Researcher: The target is a bacterial cupin type-2 domain-containing protein.

Target sequence: MVNRVPFQAPTSSRPGVHLHEADFTAFGAGRVPFEGGRFTLEPGATSKPDTHQVSECWMIAGGSGLLTYDGAEHPVTAGDYVFFEPQKTHFIHNNGAELLTIHTVWWLEQG

Starting minibinder: SPEAERRMDELLELKERFIERLFAAPGDPDAREEAERLDGEMRELFAGLQSDHPEEVQRLVRRFSVQV

Modelled complex:
Amino acid sequence: MVNRVPFQAPTSSRPGVHLHEADFTAFGAGRVPFEGGRFTLEPGATSKPDTHQVSECWMIAGGSGLLTYDGAEHPVTAGDYVFFEPQKTHFIHNNGAELLTIHTVWWLEQG
Amino acid sequence: SPEAERRMDELLELKERFIERLFAAPGDPDAREEAERLDGEMRELFAGLQSDHPEEVQRLVRRFSVQV
């Protein structure tokens, strides 16, 4: 048996953007040192801009998009990993015709 | 602790205001100045939360910070 990570019911704060948070506590509280999830953007959708003190890594699983990170635009495509430093504002726009699928993990670095 | 949770709620409120001002009408110098001020407030509030509640900040900031 493989330990599949359960995902929570989707939430959406913007049209065409859906987040499925992973539940890593299913394997015991504190065992996994990060949080994570999967979110999708329909063609033409734009994620809510976000800024936070956690570090975050997006892993593009499908489609393509135009990432704005710290005020600059960067095209991304399936297979890309992008790392976001704490307190750097970021959001992504799906300027393609396919569903954009992104897996993400985030963590607070130990001081 | 209820105090750490109140400070986390305050941090999230500052984040929403920061994002709103950062993306307000392009070229509005008052909005840009306020966004810079809010960025500083967020950094100070987080530093205080980390200093005063080091064990709890791992859970609160990690669990509730990321949005899309």

Modeller: All structures and binding effects here come from computation rather than measurement.

Researcher: Would changing the binder's arginine 62 to phenylalanine weaken binding?

Modeller: Yes, it is predicted to bind less well. Arg62, in helix 3, forms a salt bridge with the target's Glu35 and hydrogen-bonds to the Val32 backbone, while its own backbone bonds to Trp106. Phenylalanine rests against the target's Phe34, Glu35, Val54 and Trp107 but makes none of those bonds, and the new packing apparently cannot compensate.

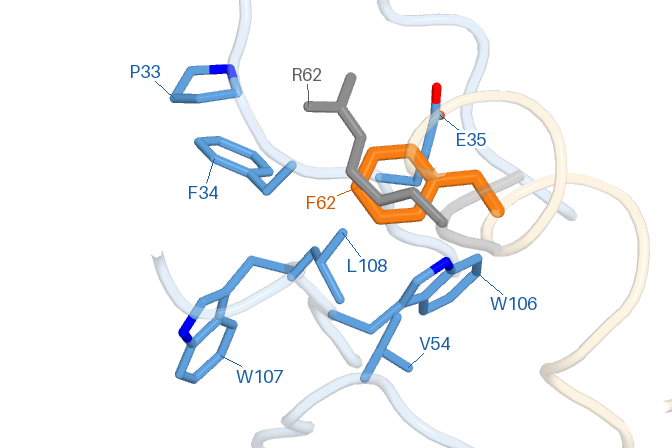
Arginine 62 to phenylalanine near the target's Glu35 and Trp107, with the old side chain gray, the new one orange and target residues blue. Throughout, dashed lines are the polar contacts of just the one model drawn; some don't hold up in repeat predictions, and the text doesn't count them.

Researcher: Relative to the starting design, does arginine 62 to glutamate give a tighter or looser binder?

Modeller: Far looser, by prediction. This candidate has no reliable placement on the target, so its contacts cannot be read. A negative charge beside the target's Glu35 plausibly turns attraction into repulsion.

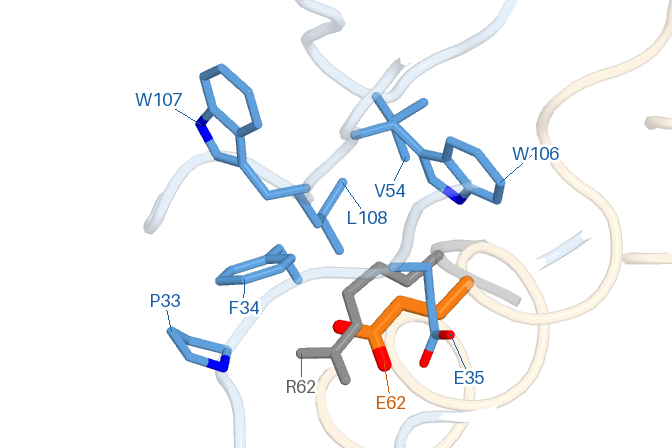
Arginine 62 to glutamate, with the target's Phe34, Glu35 and Trp106.

Researcher: Tell me what isoleucine 19 to leucine does to affinity.

Modeller: It raises predicted affinity, and this candidate becomes the incumbent, the best design so far. Ile19, in helix 1, lies against Pro49 and Asp50 in a target loop. Leucine keeps both and reaches Thr51, which the binder's Lys15 now touches too. Moving the side chain's branch farther from the backbone may improve the fit.

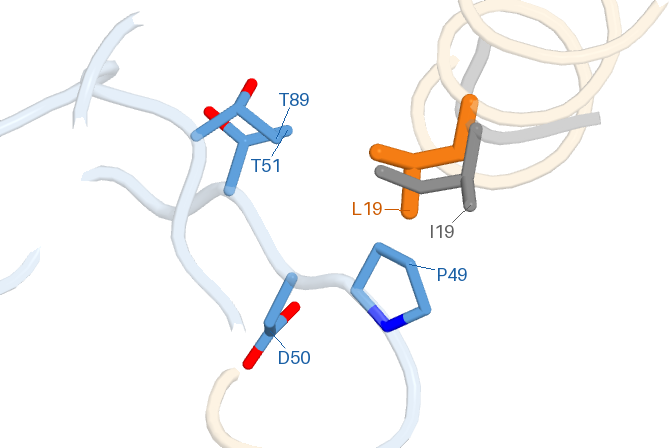
Isoleucine 19 to leucine beside the target's Pro49, Asp50 and Thr51.

Researcher: Claim: with valine 66 to serine, the candidate and the incumbent bind about equally. True or false?

Modeller: False; it binds worse in the prediction. Val66, in the binder's tail, nestles against the target's His52 and Trp106. Serine only grazes Leu19 and Glu21 of the target, the binder shifts, and its Arg62 loses hydrogen bonds to Val32 and Trp106. A small polar group probably anchors the tail poorly against those rings.

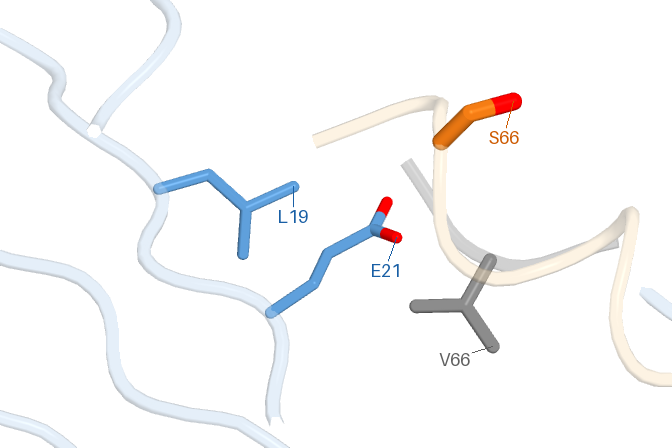
Valine 66 to serine near the target's Leu19 and Glu21, with the old binder overlaid on the new placement.

Researcher: What would you anticipate from arginine 62 to leucine?

Modeller: An improvement in predicted binding, so the incumbent now carries Leu19 and Leu62. Leucine gives up the salt bridge but sits against the target's Glu35, Trp106 and Trp107, keeping the backbone hydrogen bond to Trp106 that phenylalanine loses. Elsewhere, the binder's Phe18, Val61 and Ser65 gain contacts, while Gln58 leaves the target's Leu108. I infer that a well-fitting hydrophobic group outweighs the charge here.

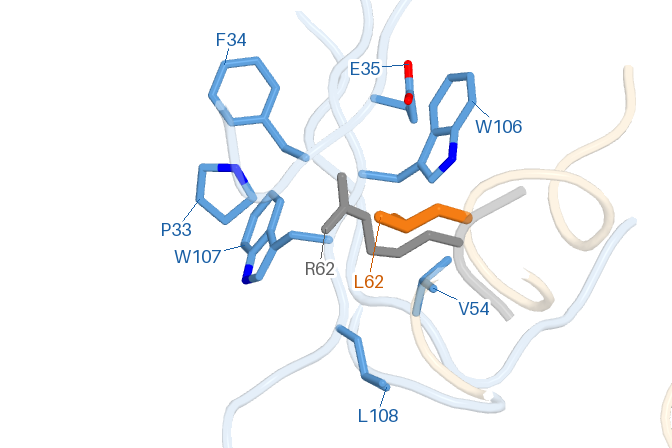
Arginine 62 to leucine among the target's Glu35, Trp106 and Trp107.

Researcher: Is lysine 15 to proline an improvement or a regression?

Modeller: A large predicted regression. Lys15 pairs with the target's Asp50 and touches Thr51, whereas the proline candidate finds no dependable binding arrangement. Proline removes the charge and lacks the backbone hydrogen that helix 1 needs, so either loss could be responsible.

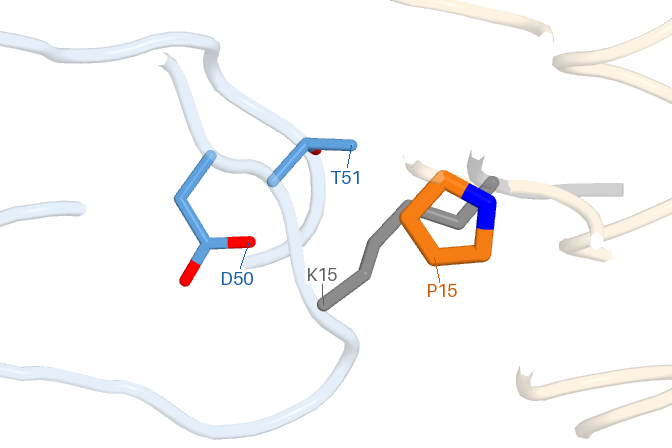
Lysine 15 to proline by the target's Asp50 and Thr51, with the candidate overlaid on the earlier placement.

Researcher: Would leucine 62 to asparagine bind less well than the incumbent?

Modeller: Yes, far less well, as modelled. Asparagine still touches the target's Glu35, but loses both tryptophans and the backbone bond to Trp106. Although near leucine in size, its polar amide seems a poor partner for that aromatic surface.

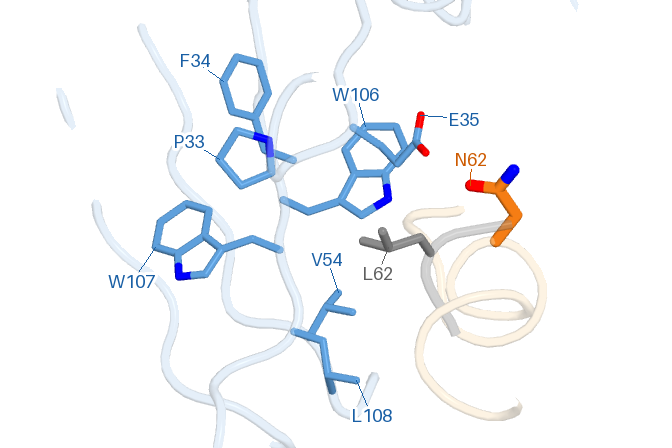
Leucine 62 to asparagine, with the target's Glu35, Trp106 and Trp107.

Researcher: Is the candidate with phenylalanine 46 to tyrosine tighter or looser?

Modeller: Looser, according to the prediction. Phe46, in helix 2, contacts the target's Gln53 and Leu108, while tyrosine keeps only Gln53. The binder's Leu11 and Val61 also part from the target's Gln53 and Val54, respectively. The added hydroxyl may be awkward to accommodate in this cluster.

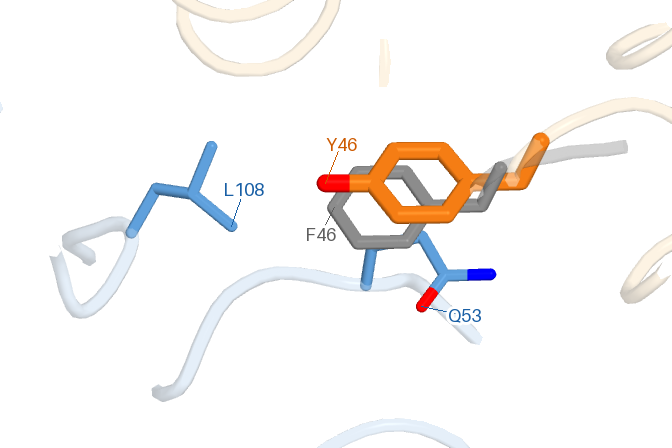
Phenylalanine 46 to tyrosine near the target's Gln53 and Leu108.

Researcher: What does leucine 62 to tryptophan do to affinity?

Modeller: It lowers computed affinity sharply. Of leucine's target partners, only Glu35 remains; Trp106, Trp107 and the backbone bond are lost. Being hydrophobic is evidently not enough, and the large double ring is probably too bulky to settle where leucine does.

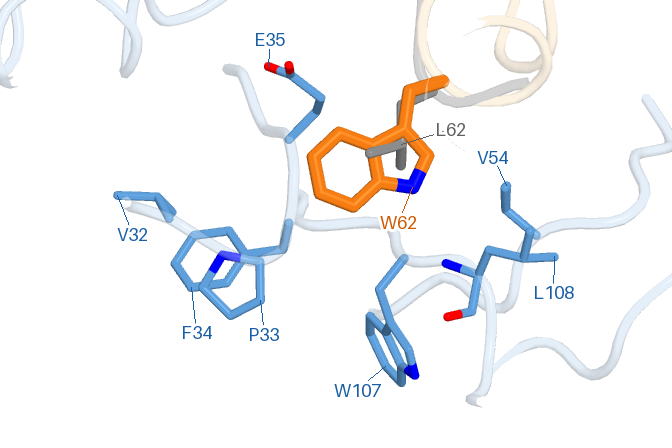
Leucine 62 to tryptophan, with the target's Phe34, Glu35 and Trp107.

Researcher: True or false: valine 66 to lysine leaves binding about the same.

Modeller: False; predicted binding is weaker. Lysine keeps the target's Trp106 and gains a salt bridge to Glu56, but loses His52. Farther along the binder's tail, Gln67 loses its backbone bond to Asp50, and Val68 leaves Phe39. The new charge pair seems to come at the expense of the tail's fit.

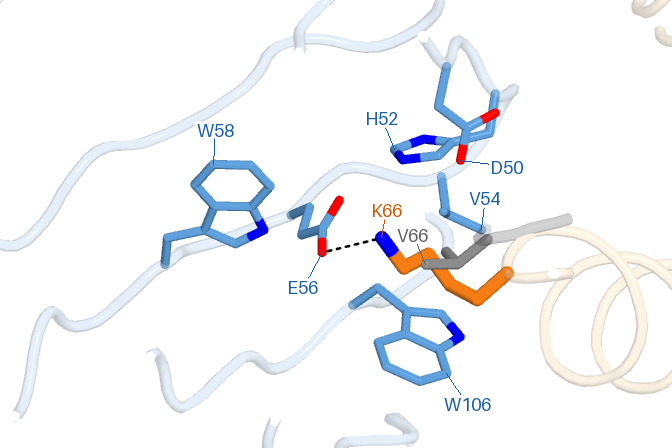
Valine 66 to lysine among the target's His52, Glu56 and Trp106.

Researcher: If you tried valine 57 to lysine, what would you expect?

Modeller: A steep decline in predicted binding. Val57, in helix 3, only brushes the target's Leu108, and lysine actually makes fuller contact with it. However, the binder's Leu11, Phe18 and Val61 lose contacts with Gln53, Thr89 and Val54, respectively. The local contact doesn't explain the drop; perhaps lysine disturbs how the binder's helices sit together.

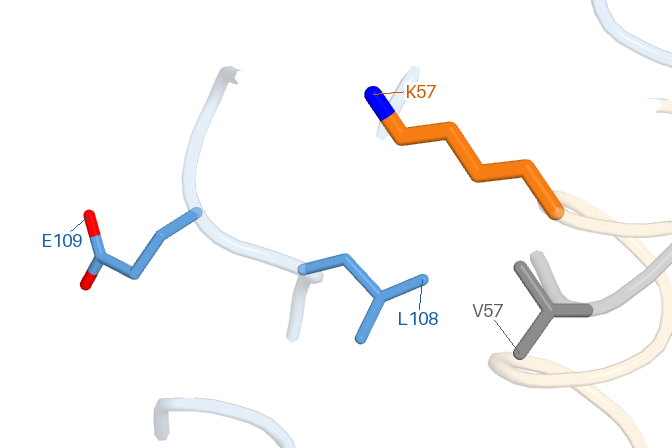
Valine 57 to lysine near the target's Leu108 and Glu109, with the old binder overlaid on the new placement.

Researcher: Does glutamine 67 to leucine improve on the incumbent or fall behind it?

Modeller: It falls far behind in predicted binding. Gln67, in the tail, lies along the target's Lys48 and Asp50, hydrogen-bonding to Asp50 and the Pro49 backbone. With leucine, it is uncertain where the binder sits at all. Leucine's side chain cannot form hydrogen bonds, which likely loosens the tail's hold on this loop.

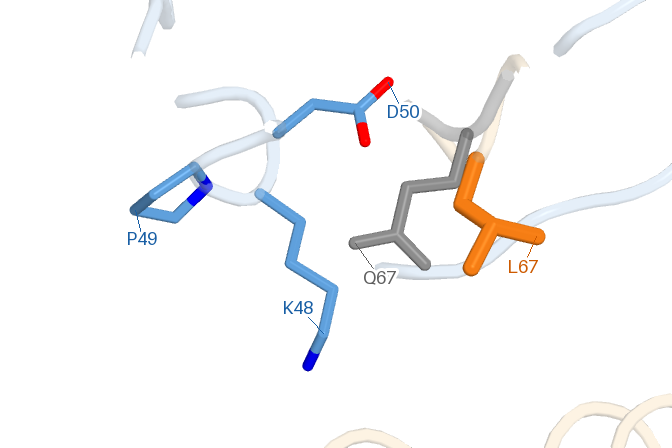
Glutamine 67 to leucine beside the target's Lys48, Pro49 and Asp50.

Researcher: Would valine 66 to glutamine weaken binding?

Modeller: Yes, in the model it does. Glutamine keeps the target's Trp106 and hydrogen-bonds to Glu56, but gives up His52. The binder's Gln67 loses its backbone bond to Asp50, and Val68 leaves the target's Val17 and Leu19. As with lysine, a new polar interaction apparently fails to repay the disruption of its neighbours.

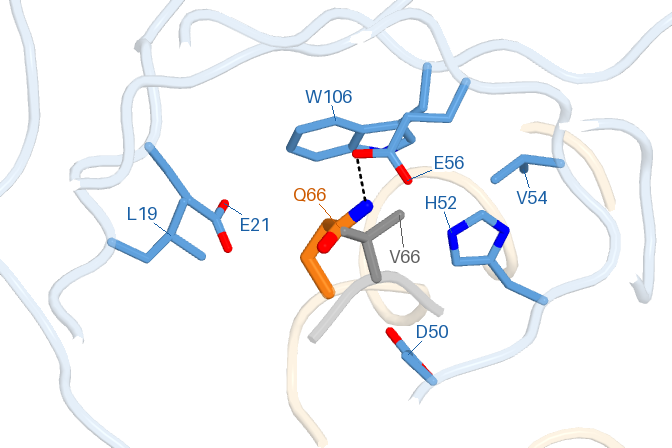
Valine 66 to glutamine, with the target's His52, Glu56 and Trp106.

Researcher: Does aspartate 39 to histidine make a tighter or looser binder?

Modeller: Neither; predicted affinity is about level, and the incumbent stays. Asp39, in helix 2, hydrogen-bonds to the target's Gln87. Histidine engages Gln87 more extensively, through backbone bonds and packing as well, but the binder's Lys15 loses Thr51 and Phe18 loses Thr89. The gains and losses may cancel.

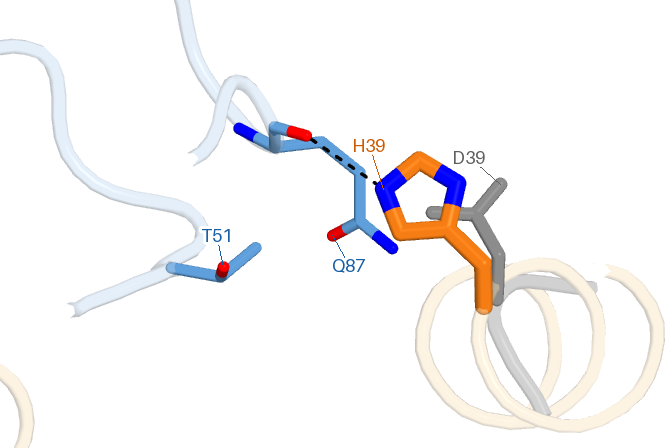
Aspartate 39 to histidine near the target's Gln87 and Thr51.

Researcher: Tell me how phenylalanine 18 to leucine affects affinity.

Modeller: It greatly lowers predicted affinity. Phe18 extends from helix 1 to the target's Thr51 and Thr89, whereas leucine makes no lasting contact. The binder's Leu11 and Ser65 also lose their contacts, and Val68 loses its backbone bond to the target's Lys48. The ring's reach probably helps seat the whole binder.

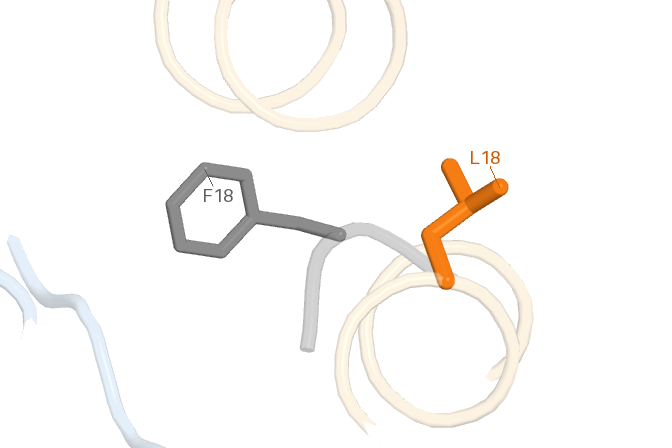
Phenylalanine 18 to leucine, with the old binder overlaid on the new placement and no target residue close enough to draw.

Researcher: Claim: the candidate with phenylalanine 23 to glutamine binds about as well as the incumbent. True or false?

Modeller: True, as computed, so the incumbent stays. Phe23, in helix 1, leans on the target's Pro49 and Phe91, while glutamine merely skims Pro49. The binder's Phe18, Ser65 and Val68 each lose an interaction too. The contacts don't explain why these losses cost so little.

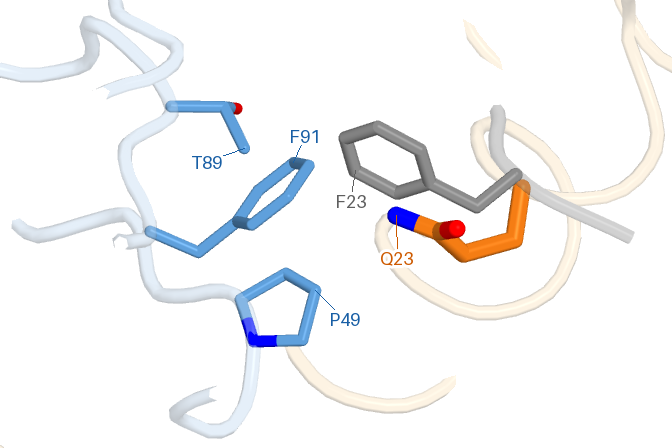
Phenylalanine 23 to glutamine near the target's Pro49, Thr89 and Phe91.

Researcher: What would you anticipate from leucine 11 to tyrosine?

Modeller: A large decline in predicted binding. Both side chains touch the target's Gln53 from helix 1. The binder's Ser65 loses the target's His52, while Asp39 gains a backbone bond to Gln87. Those modest changes don't account for the size of the drop, though crowding by the larger ring is possible.

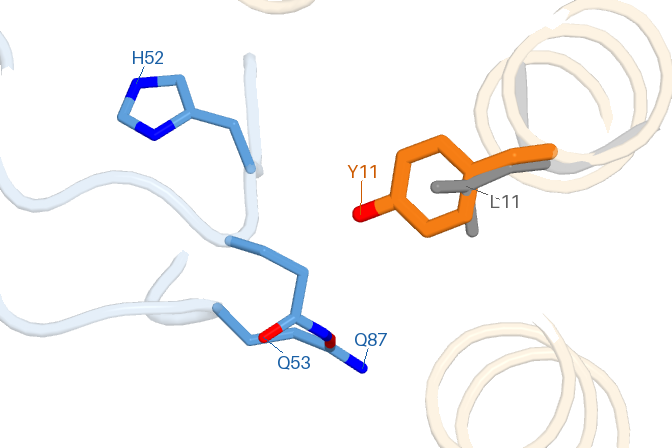
Leucine 11 to tyrosine, with the target's His52, Gln53 and Gln87.

Researcher: Which design comes out best overall?

Modeller: The one carrying two replacements, isoleucine 19 to leucine and arginine 62 to leucine. It is predicted to bind far better than the starting design, with a confidently modelled interface.

Final sequence: SPEAERRMDELLELKERFLERLFAAPGDPDAREEAERLDGEMRELFAGLQSDHPEEVQRLVLRFSVQV

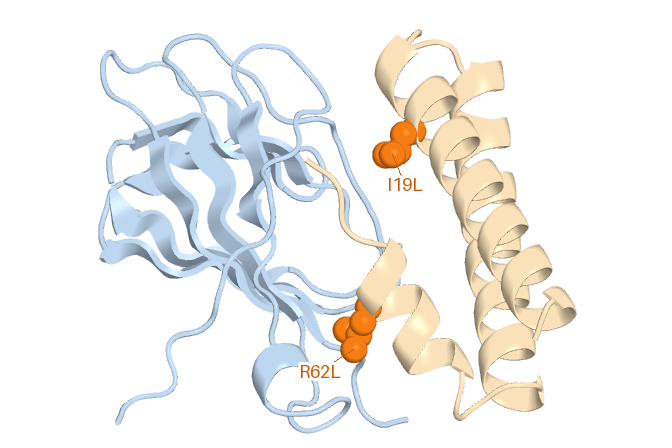
The final complex, with the target pale blue, the binder pale orange and the side chains that differ from the start as orange spheres.

Researcher: What does this target want from a binder?

Modeller: The predictions favor a binder that holds the target's loop from Lys48 to Val54 with both helix 1 and the tail. In helix 1, that means the reach of an aromatic ring at 18 and leucine at 19, with Lys15 and Glu16 pairing with the target's Asp50 and Lys48. In the tail, they favor compact, nonpolar valine at 66 and hydrogen-bonding glutamine at 67, with Val68 lying against the target's strands.

Beside the target's Trp106 and Trp107, a medium-sized aliphatic side chain does best at binder position 62. Leucine beats arginine, while aromatic rings, asparagine and glutamate fare poorly. Phe46 and Leu11 suit the area around the target's Gln53, and positions 23 and 39 each tolerate the replacement tried.

The predictions argue against proline at 15, tyrosine at 11 or 46, lysine at 57, and polar side chains at 66, even ones that add a salt bridge or hydrogen bond.